Mutating a minibinder against a YceI family protein

The target is a YceI family protein from Chitinophagaceae.

Target sequence: MKKIICSALLISGMVTGTYAQKFFTNKGTTQFYSSTPVEDIKATNKQTSALLNTDDKSLVCVMENTKFIFPKSLMQEHFNENYMESTKYPKSTFTGTYDQKIDASVNGKYNVTVSGKLSIHGVLKSVSMPATIEVKNGQIIGHCVFKVKTKDYNIKIPTLVVAKVAEDIQVTIDFIATKM

Starting binder, a 67-residue minibinder: SMTEAEARQLKADFEQEFRMEAEADGKVSDGILNAYLTMMEMKAGDYPETVQEFKDFVEEMKRKQAQ

A model of the two together, with the target as the first chain:
């Protein structure tokens, strides 16, 4: 224990310019929006986990499907039981990287491309999308808006509720991650 | 708060994610494996045996992929 501390202090003292840092939150917000001829659907998950590493530019987001809250409880039940099959596939995840070096010690905004794997309903797809990352007062603020097609993830919509407009789901992810 | 059963399910879900990524790409990068280990530690830290089992799984995966 004491040997590790002494070594880390010596290295840290000479490489204070490195920003190989991990930033984490369990309180990120993921919202999706679907517009149908019958109604507009918004669902919100305020327990999104996000981990960002400024050393290797990795980004991981984890969403528990049962934490998406719908205005109507029956719709939430159908989402988990019929569409996502959340007992079988409890989580949706993104795993990937962003494409700019970020200096977490300096306030600033970065327009990045995030590339990686999006896992929804047990289906893994390669994705690439624009995002913003802001460094503010030692925190990392992430924002991303993208679209998901339900058929790309083998999500079956029952015939009674099928609508072509719902094929494209807009997803918004927002988080404020703090240094670990 | 997370239960022990929920922590074990989280571990199983992450292991399944690794299997899917390895099938798609042939391997899971060490950076991604380390990120998921950190996520497991942050979410399930109250269950150190489950976290240690996941850590052992991650280290074994790194070792096998390095061959």
């Amino acid at each position: 224990m004491k040997k590790i501390i002494c070594s880390a202090l010596l290295i840290s003292g000479m490489v204070t310019g490195t920003y190989a840092q991990k930033f984490f939150t369990n309180k990120g917000t993921t919202q999706f929006y679907s517009s149908t001829p019958v109604e507009d659907i918004k669902a919100t998950n305020k327990q999104t986990s996000a981990l960002l590493n400024t050393d290797d530019k990795s980004l991981v987001c984890v969403m528990e499907n049962t934490k998406f809250i719908f205005p109507k409880s029956l719709m939430q039940e159908h989402f988990n039981e019929n569409y996502m099959e959340s007992t079988k596939y409890p989580k949706s995840t993104f795993t990937g990287t962003y494409d700019q070096k970020i200096d977490a010690s300096v306030n600033g905004k970065y327009n990045v491309t995030v590339s990686g794997k999006l896992s929804i309903h047990g289906v893994l797809k390669s994705v690439s999308m624009p995002a913003t990352i802001e460094v503010k007062n030692g925190q990392i603020i992430g924002h991303c808006v993208f679209k998901v097609k339900t058929k790309d993830y083998n999500i079956k919509i029952p015939t009674l509720v099928v609508a072509k407009v719902a094929e494209d789901i807009q997803v918004t992810i927002d988080f404020i991650a703090t240094k670990m | 708060s997370m239960t022990e059963a929920e922590a074990r399910q989280l571990k199983a879900d992450f292991e399944q994610e690794f299997r899917m990524e390895a099938e798609a790409d042939g391997k899971v990068s060490d950076g991604i494996l380390n990120a998921y280990l950190t996520m497991m530690e942050m979410k399930a830290g109250d269950y150190p045996e489950t976290v240690q089992e996941f850590k052992d799984f991650v280290e074994e995966m790194k070792r096998k992929q390095a061959q």

All structures and binding effects described here are computed, and none has been measured.

What happens to binding when the binder carries Gln9 to Lys, in its first helix? Binding probably deteriorates. Gln9 has no steady contact with the target, and the lysine only grazes the target's Pro90. The added positive charge may be unwelcome near the target's Lys91, but the contacts themselves do not explain the loss.

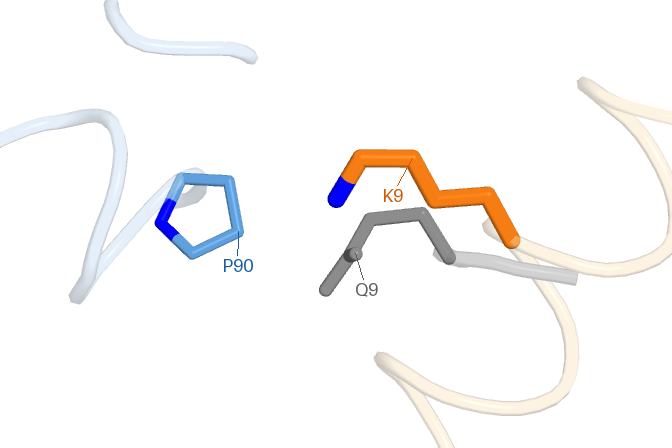
Gln9 to Lys beside Pro90, with the old side chain in gray, the new one in orange and target residues in blue. The close-ups each come from a single predicted structure, whose polar contacts are dashed; the text counts only contacts that most of the models share.

Is complex formation favored or disfavored by Met20 to Gln, further along that helix? Disfavored, the prediction says. Met20 rests against the target's Gly122 and Leu124, whereas glutamine hydrogen bonds to the Gly122 backbone. The binder's Glu17 also trades its hydrogen bond to the target's Ser119 for contact with Thr93. The new polar bond apparently cannot make up for the lost nonpolar packing.

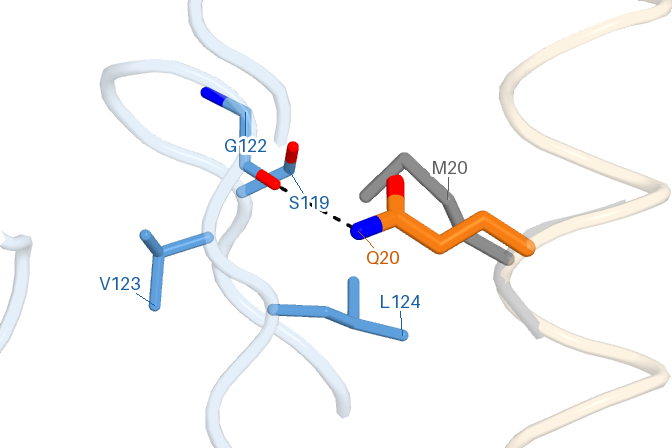
Met20 to Gln, with the target's Ser119, Gly122, Val123 and Leu124.

True or false: changing the binder's Asp25 to Trp makes very little difference to binding. False; predicted binding deteriorates sharply. Asp25, in the first helix, forms a salt bridge with the target's Lys117. Tryptophan removes the negative charge and adds a bulky ring system, either of which could do harm. The variant cannot be placed reliably on the target, so its new contacts are unknown.

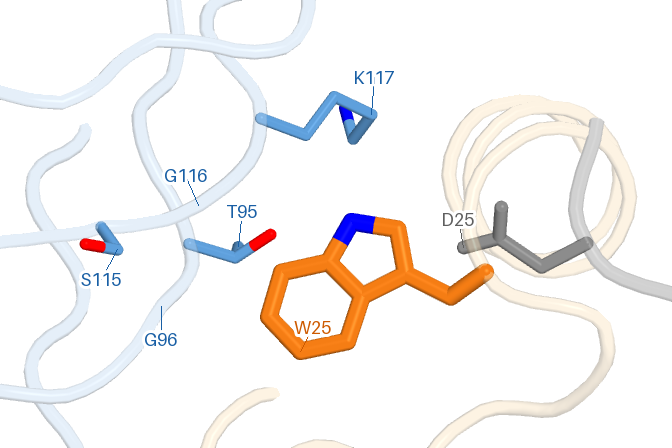
Asp25 to Trp, with target residues including Thr95, Gly96 and Lys117.

If we introduce Ile32 to Leu in the binder's second helix, does binding go down? Yes, it is predicted to drop steeply. Ile32 lies against the target's Thr95, and the leucine variant yields no trustworthy arrangement of the complex. The two side chains have the same size and similar hydrophobicity but branch at different carbons, which suggests that exact shape matters here.

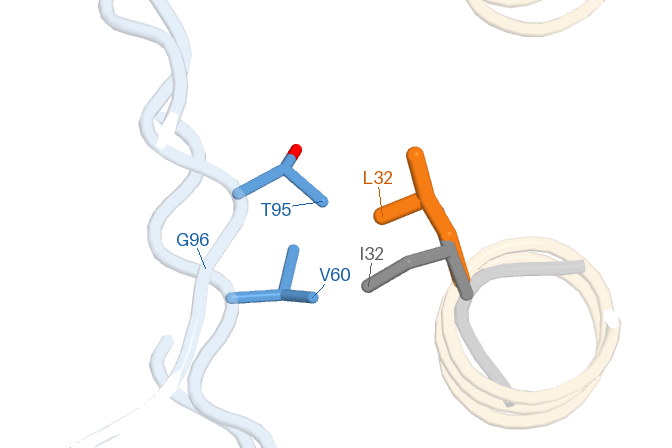
Ile32 to Leu, with the variant overlaid on the earlier design's pose near the target's Val60, Thr95 and Gly96.

Is the binder's Met20 to Tyr variant a weaker or stronger partner for the target? Much weaker, it appears from the modelling. Where methionine settles against the target's Gly122 and Leu124, tyrosine leaves the binder's placement uncertain. A rigid aromatic ring may be unable to follow a surface that suits a slender, flexible chain.

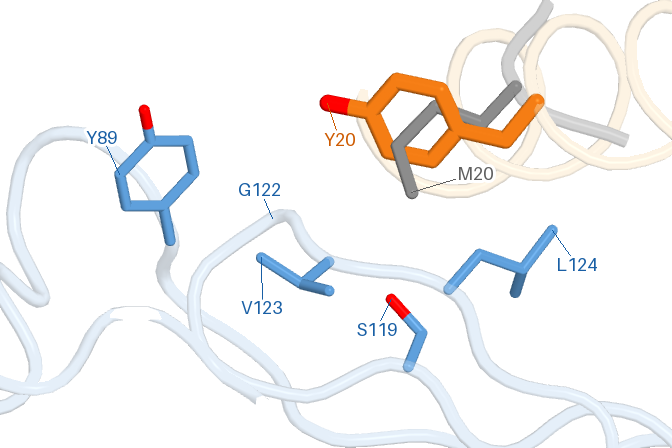
Met20 to Tyr, with target residues including Tyr89, Gly122 and Leu124.

Is the Met39 to Glu variant a poorer binder than the working design, which is still the starting sequence? Yes, a far poorer one by prediction. From the second helix, Met39 reaches a largely nonpolar patch formed by the target's Phe24, Ser49, Ala50, Val60 and Val62. No dependable complex emerges with glutamate, plausibly because burying a charge there means stripping away its water with little in return.

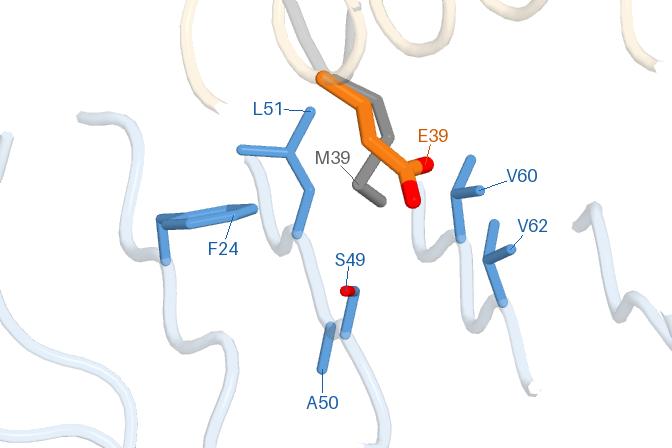
Met39 to Glu, with the variant overlaid on the earlier design's pose among target residues including Phe24, Val60 and Val62.

What happens to binding when the binder instead carries Met39 to Leu? Binding probably stays level. Leucine keeps the contacts with the target's Phe24 and Val60, gives up Ser49, Ala50 and Val62, and picks up Leu51. Set beside the glutamate result, this suggests that the patch needs a hydrophobic side chain but allows some freedom of shape. With nothing gained, the working design keeps Met39.

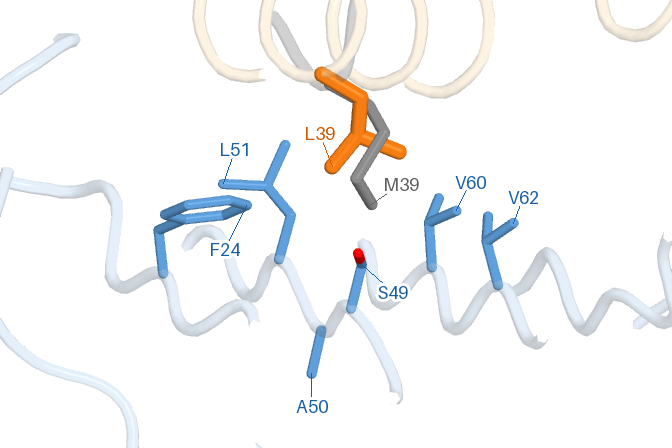
Met39 to Leu, with the target's Phe24, Ser49, Ala50, Leu51, Val60 and Val62.

Is complex formation favored or disfavored by Ala35 to Glu, one turn earlier in the binder's second helix? Strongly disfavored, according to the calculation. Ala35 just brushes the target's Leu51 and Val60, and with glutamate there is no convincing model of the complex. Light contact need not mean spare room: a longer, charged side chain probably fits badly against these hydrophobic residues.

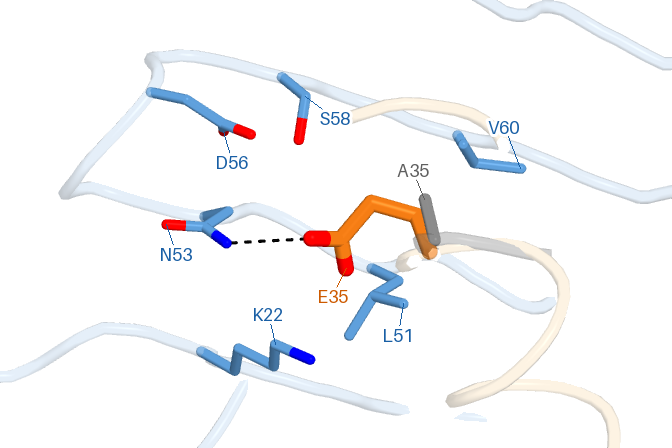
Ala35 to Glu, with target residues including Leu51, Asp56 and Val60.

True or false: compared with the working design, Glu17 to Leu changes binding very little. False; predicted binding improves. Glu17, in the first helix, hydrogen bonds to the target's Ser119, while leucine leans on Thr93 instead. The binder's Gln9 also comes to rest against the target's Pro90. Threonine offers a methyl group, and nonpolar contact with it may be worth more than a hydrogen bond that competes with water. Leu17 joins the working design.

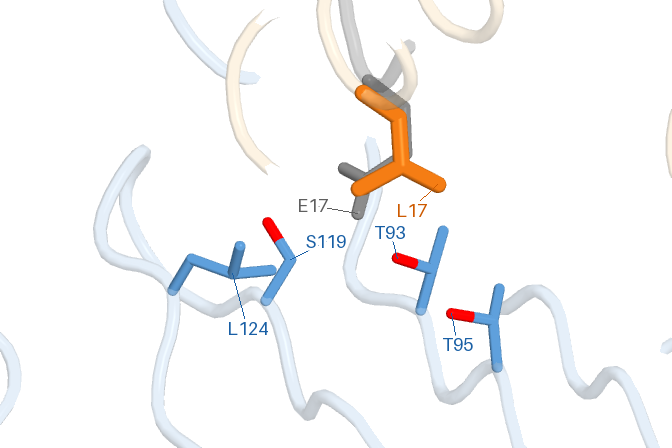
Glu17 to Leu, with the target's Thr93, Thr95, Ser119 and Leu124.

If we now introduce Asp13 to Arg in the binder's first helix, does binding go down? Yes, the prediction is a severe drop. Asp13 sits against the target's Lys91 and forms a salt bridge with it. The arginine variant has no well-defined position on the target. The likely cause is charge reversal, which turns an attractive pair into a repulsive one.

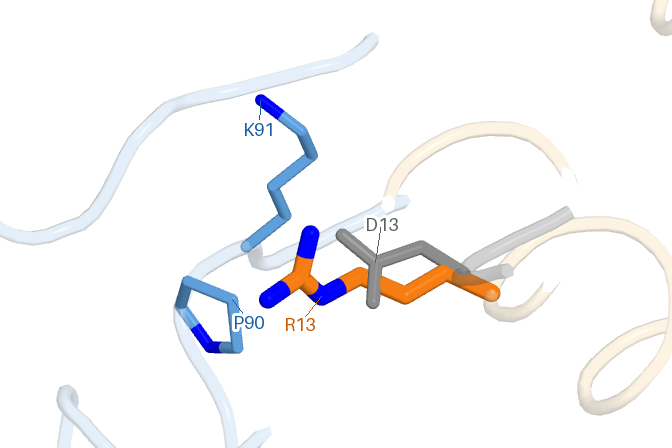
Asp13 to Arg, with the target's Pro90 and Lys91.

Is the binder's Ala24 to Trp variant a weaker or stronger partner? Apparently neither, as modelled. Ala24, late in the first helix, only skims the target's Leu124, whereas tryptophan lies against Lys117. An aromatic ring can sit comfortably along the carbon chain of a lysine, but the extra contact brings no evident benefit, and Ala24 stays.

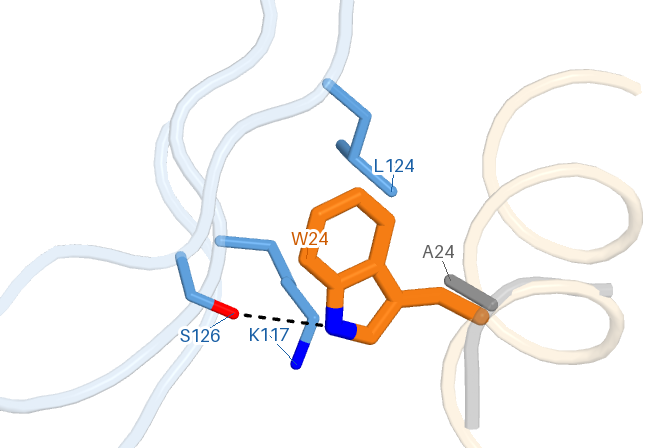
Ala24 to Trp, with the target's Lys117, Leu124 and Ser126.

With Leu17 in place, is the Met20 to Gln variant a poorer binder than the working design? Yes, it is again predicted to be poorer. Met20 now rests on the target's Leu124, and glutamine once more exchanges that packing for a hydrogen bond to the Gly122 backbone. This round has no Glu17 bond to lose, so the repeated result points to position 20 itself.

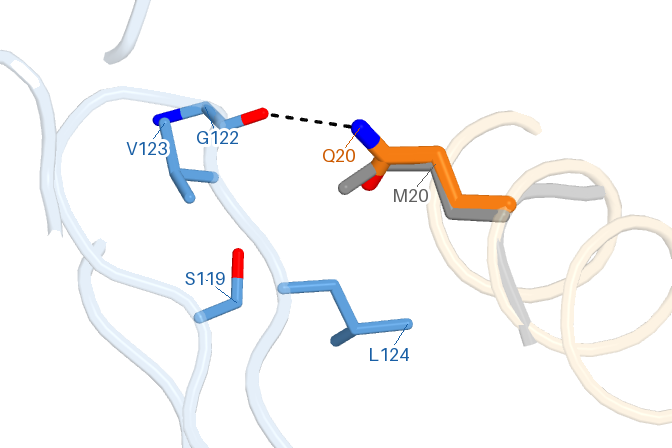
Met20 to Gln in the Leu17 background, with the target's Ser119, Gly122, Val123 and Leu124.

What happens to binding when the binder carries Met20 to Ile? Binding probably deteriorates a great deal. Isoleucine touches the target's Gly122 in place of Leu124, and other contacts shift. The binder's Gln16 gains a hydrogen bond to the target's Lys88 backbone, Ala24 meets Leu124 and Ala35 meets Val60. However, the binder's Gln9, Leu10 and Phe14 lose their hold on Pro90, Lys91 and Val62, respectively. Taken with glutamine and tyrosine, this suggests that position 20 needs both methionine's nonpolar character and its unbranched reach.

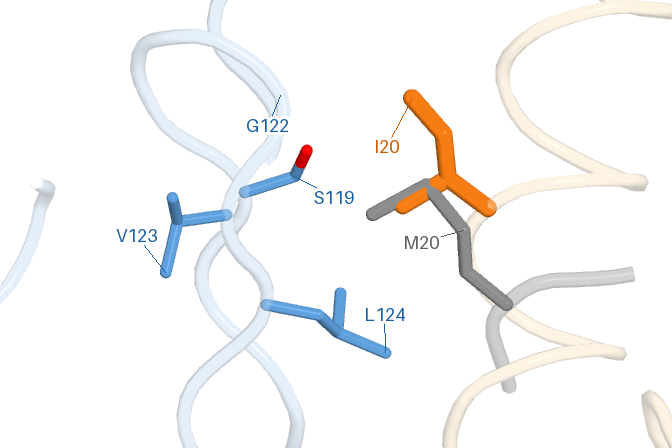
Met20 to Ile, with the target's Ser119, Gly122, Val123 and Leu124.

Is complex formation favored or disfavored by Ile32 to Val in the binder? Heavily disfavored, by computation. In the current model Ile32 lies against the target's Gly96, while the shorter valine contacts Thr95. A new hydrogen bond from the binder's Glu41 to the target's Tyr19 does not rescue it. Leucine keeps isoleucine's size and valine keeps its branching, yet both fare badly, so the site seems to want the two together.

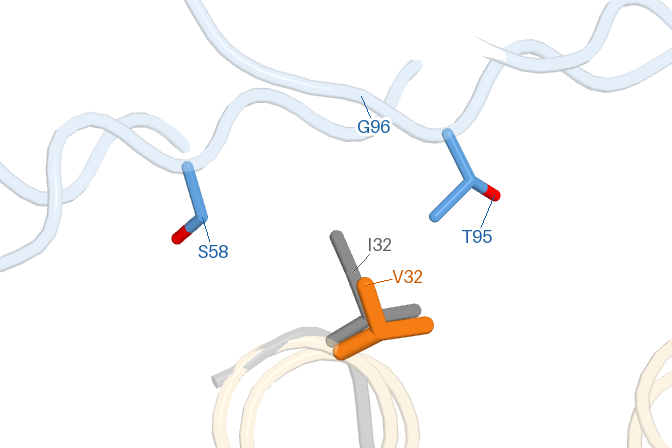
Ile32 to Val, with the target's Ser58, Thr95 and Gly96.

True or false: compared with the working design, Phe18 to Leu in the first helix changes binding very little. False; predicted binding improves greatly. Neither side chain makes steady contact with the target, and the only change noted elsewhere is that the binder's Gln9 leaves the target's Pro90. The contacts do not explain this gain. Leucine might let the binder's own helices settle into a better arrangement, though that is conjecture. Leu18 is carried forward alongside Leu17.

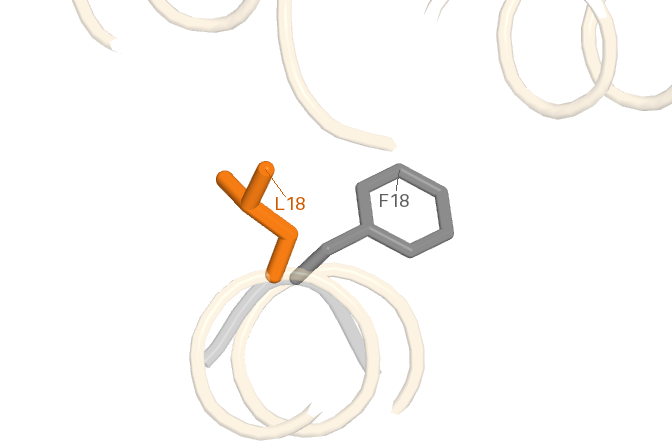
Phe18 to Leu, with no target residue near enough to be drawn.

If we introduce Tyr36 to Trp in the binder's second helix, does binding go down? No, it is predicted to go up. Tyr36 lies against the target's Val60 and Thr95 and hydrogen bonds to Thr95. Tryptophan preserves that bond and the Val60 contact while extending to Val62 and Thr93. The binder's Ala35 also closes on Val60 and its Lys43 on Val62, although its Glu21 loses contact with the target's Lys117. The larger ring probably covers more of the strand surface without sacrificing the polar anchor. Trp36 is kept.

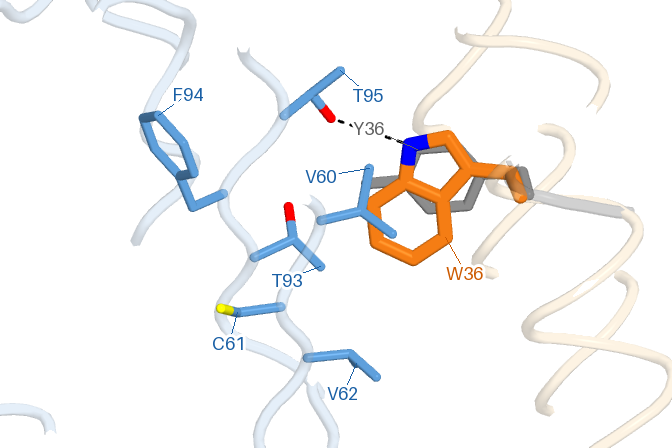
Tyr36 to Trp, with target residues including Val60, Val62, Thr93 and Thr95.

The best design overall combines Glu17 to Leu, Phe18 to Leu and Tyr36 to Trp. It is predicted to bind far better than the starting sequence, and its interface is modelled with confidence.

Final binder: SMTEAEARQLKADFEQLLRMEAEADGKVSDGILNAWLTMMEMKAGDYPETVQEFKDFVEEMKRKQAQ

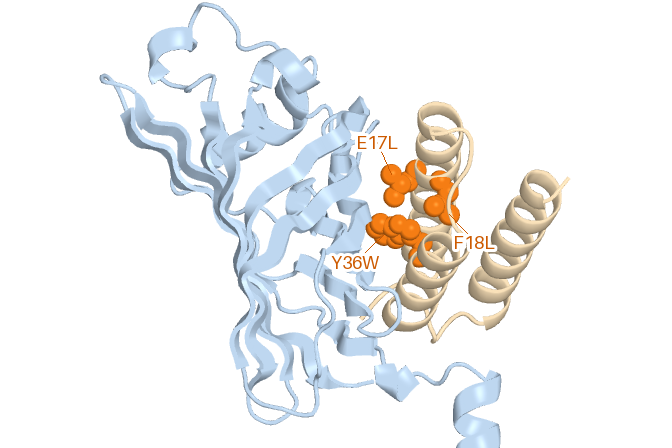
The whole final complex, with the target in pale blue, the binder in pale orange and the side chains that differ from the start as orange spheres.

For this target, the predictions favor a binder that lays hydrophobic side chains across the strands. That means methionine or leucine at binder position 39 against the target's Phe24 and Val60, tryptophan at 36 spanning Val60, Val62 and Thr93 while hydrogen bonding to Thr95, and leucine at 17 against Thr93. Shape appears critical for Met20 beside the target's Leu124 and for Ile32 beside Thr95 and Gly96. Alanine suits position 35, and leucine is preferred to phenylalanine at 18 despite making no steady target contact.

Around these, the predictions favor keeping the binder's Asp13 and Asp25 paired with the target's Lys91 and Lys117. The binder's Leu10, Phe14 and Met42 add packing in the final model, and its Glu21, Thr38 and Lys43 hydrogen bond to the target's Thr95, Lys22 and Ser49, respectively, though none of these binder positions was varied. The changes to avoid are negative charge at 35 or 39, positive charge at 9 or 13, trading the acid at 25 for a bulky ring, and seemingly conservative swaps at 20 and 32.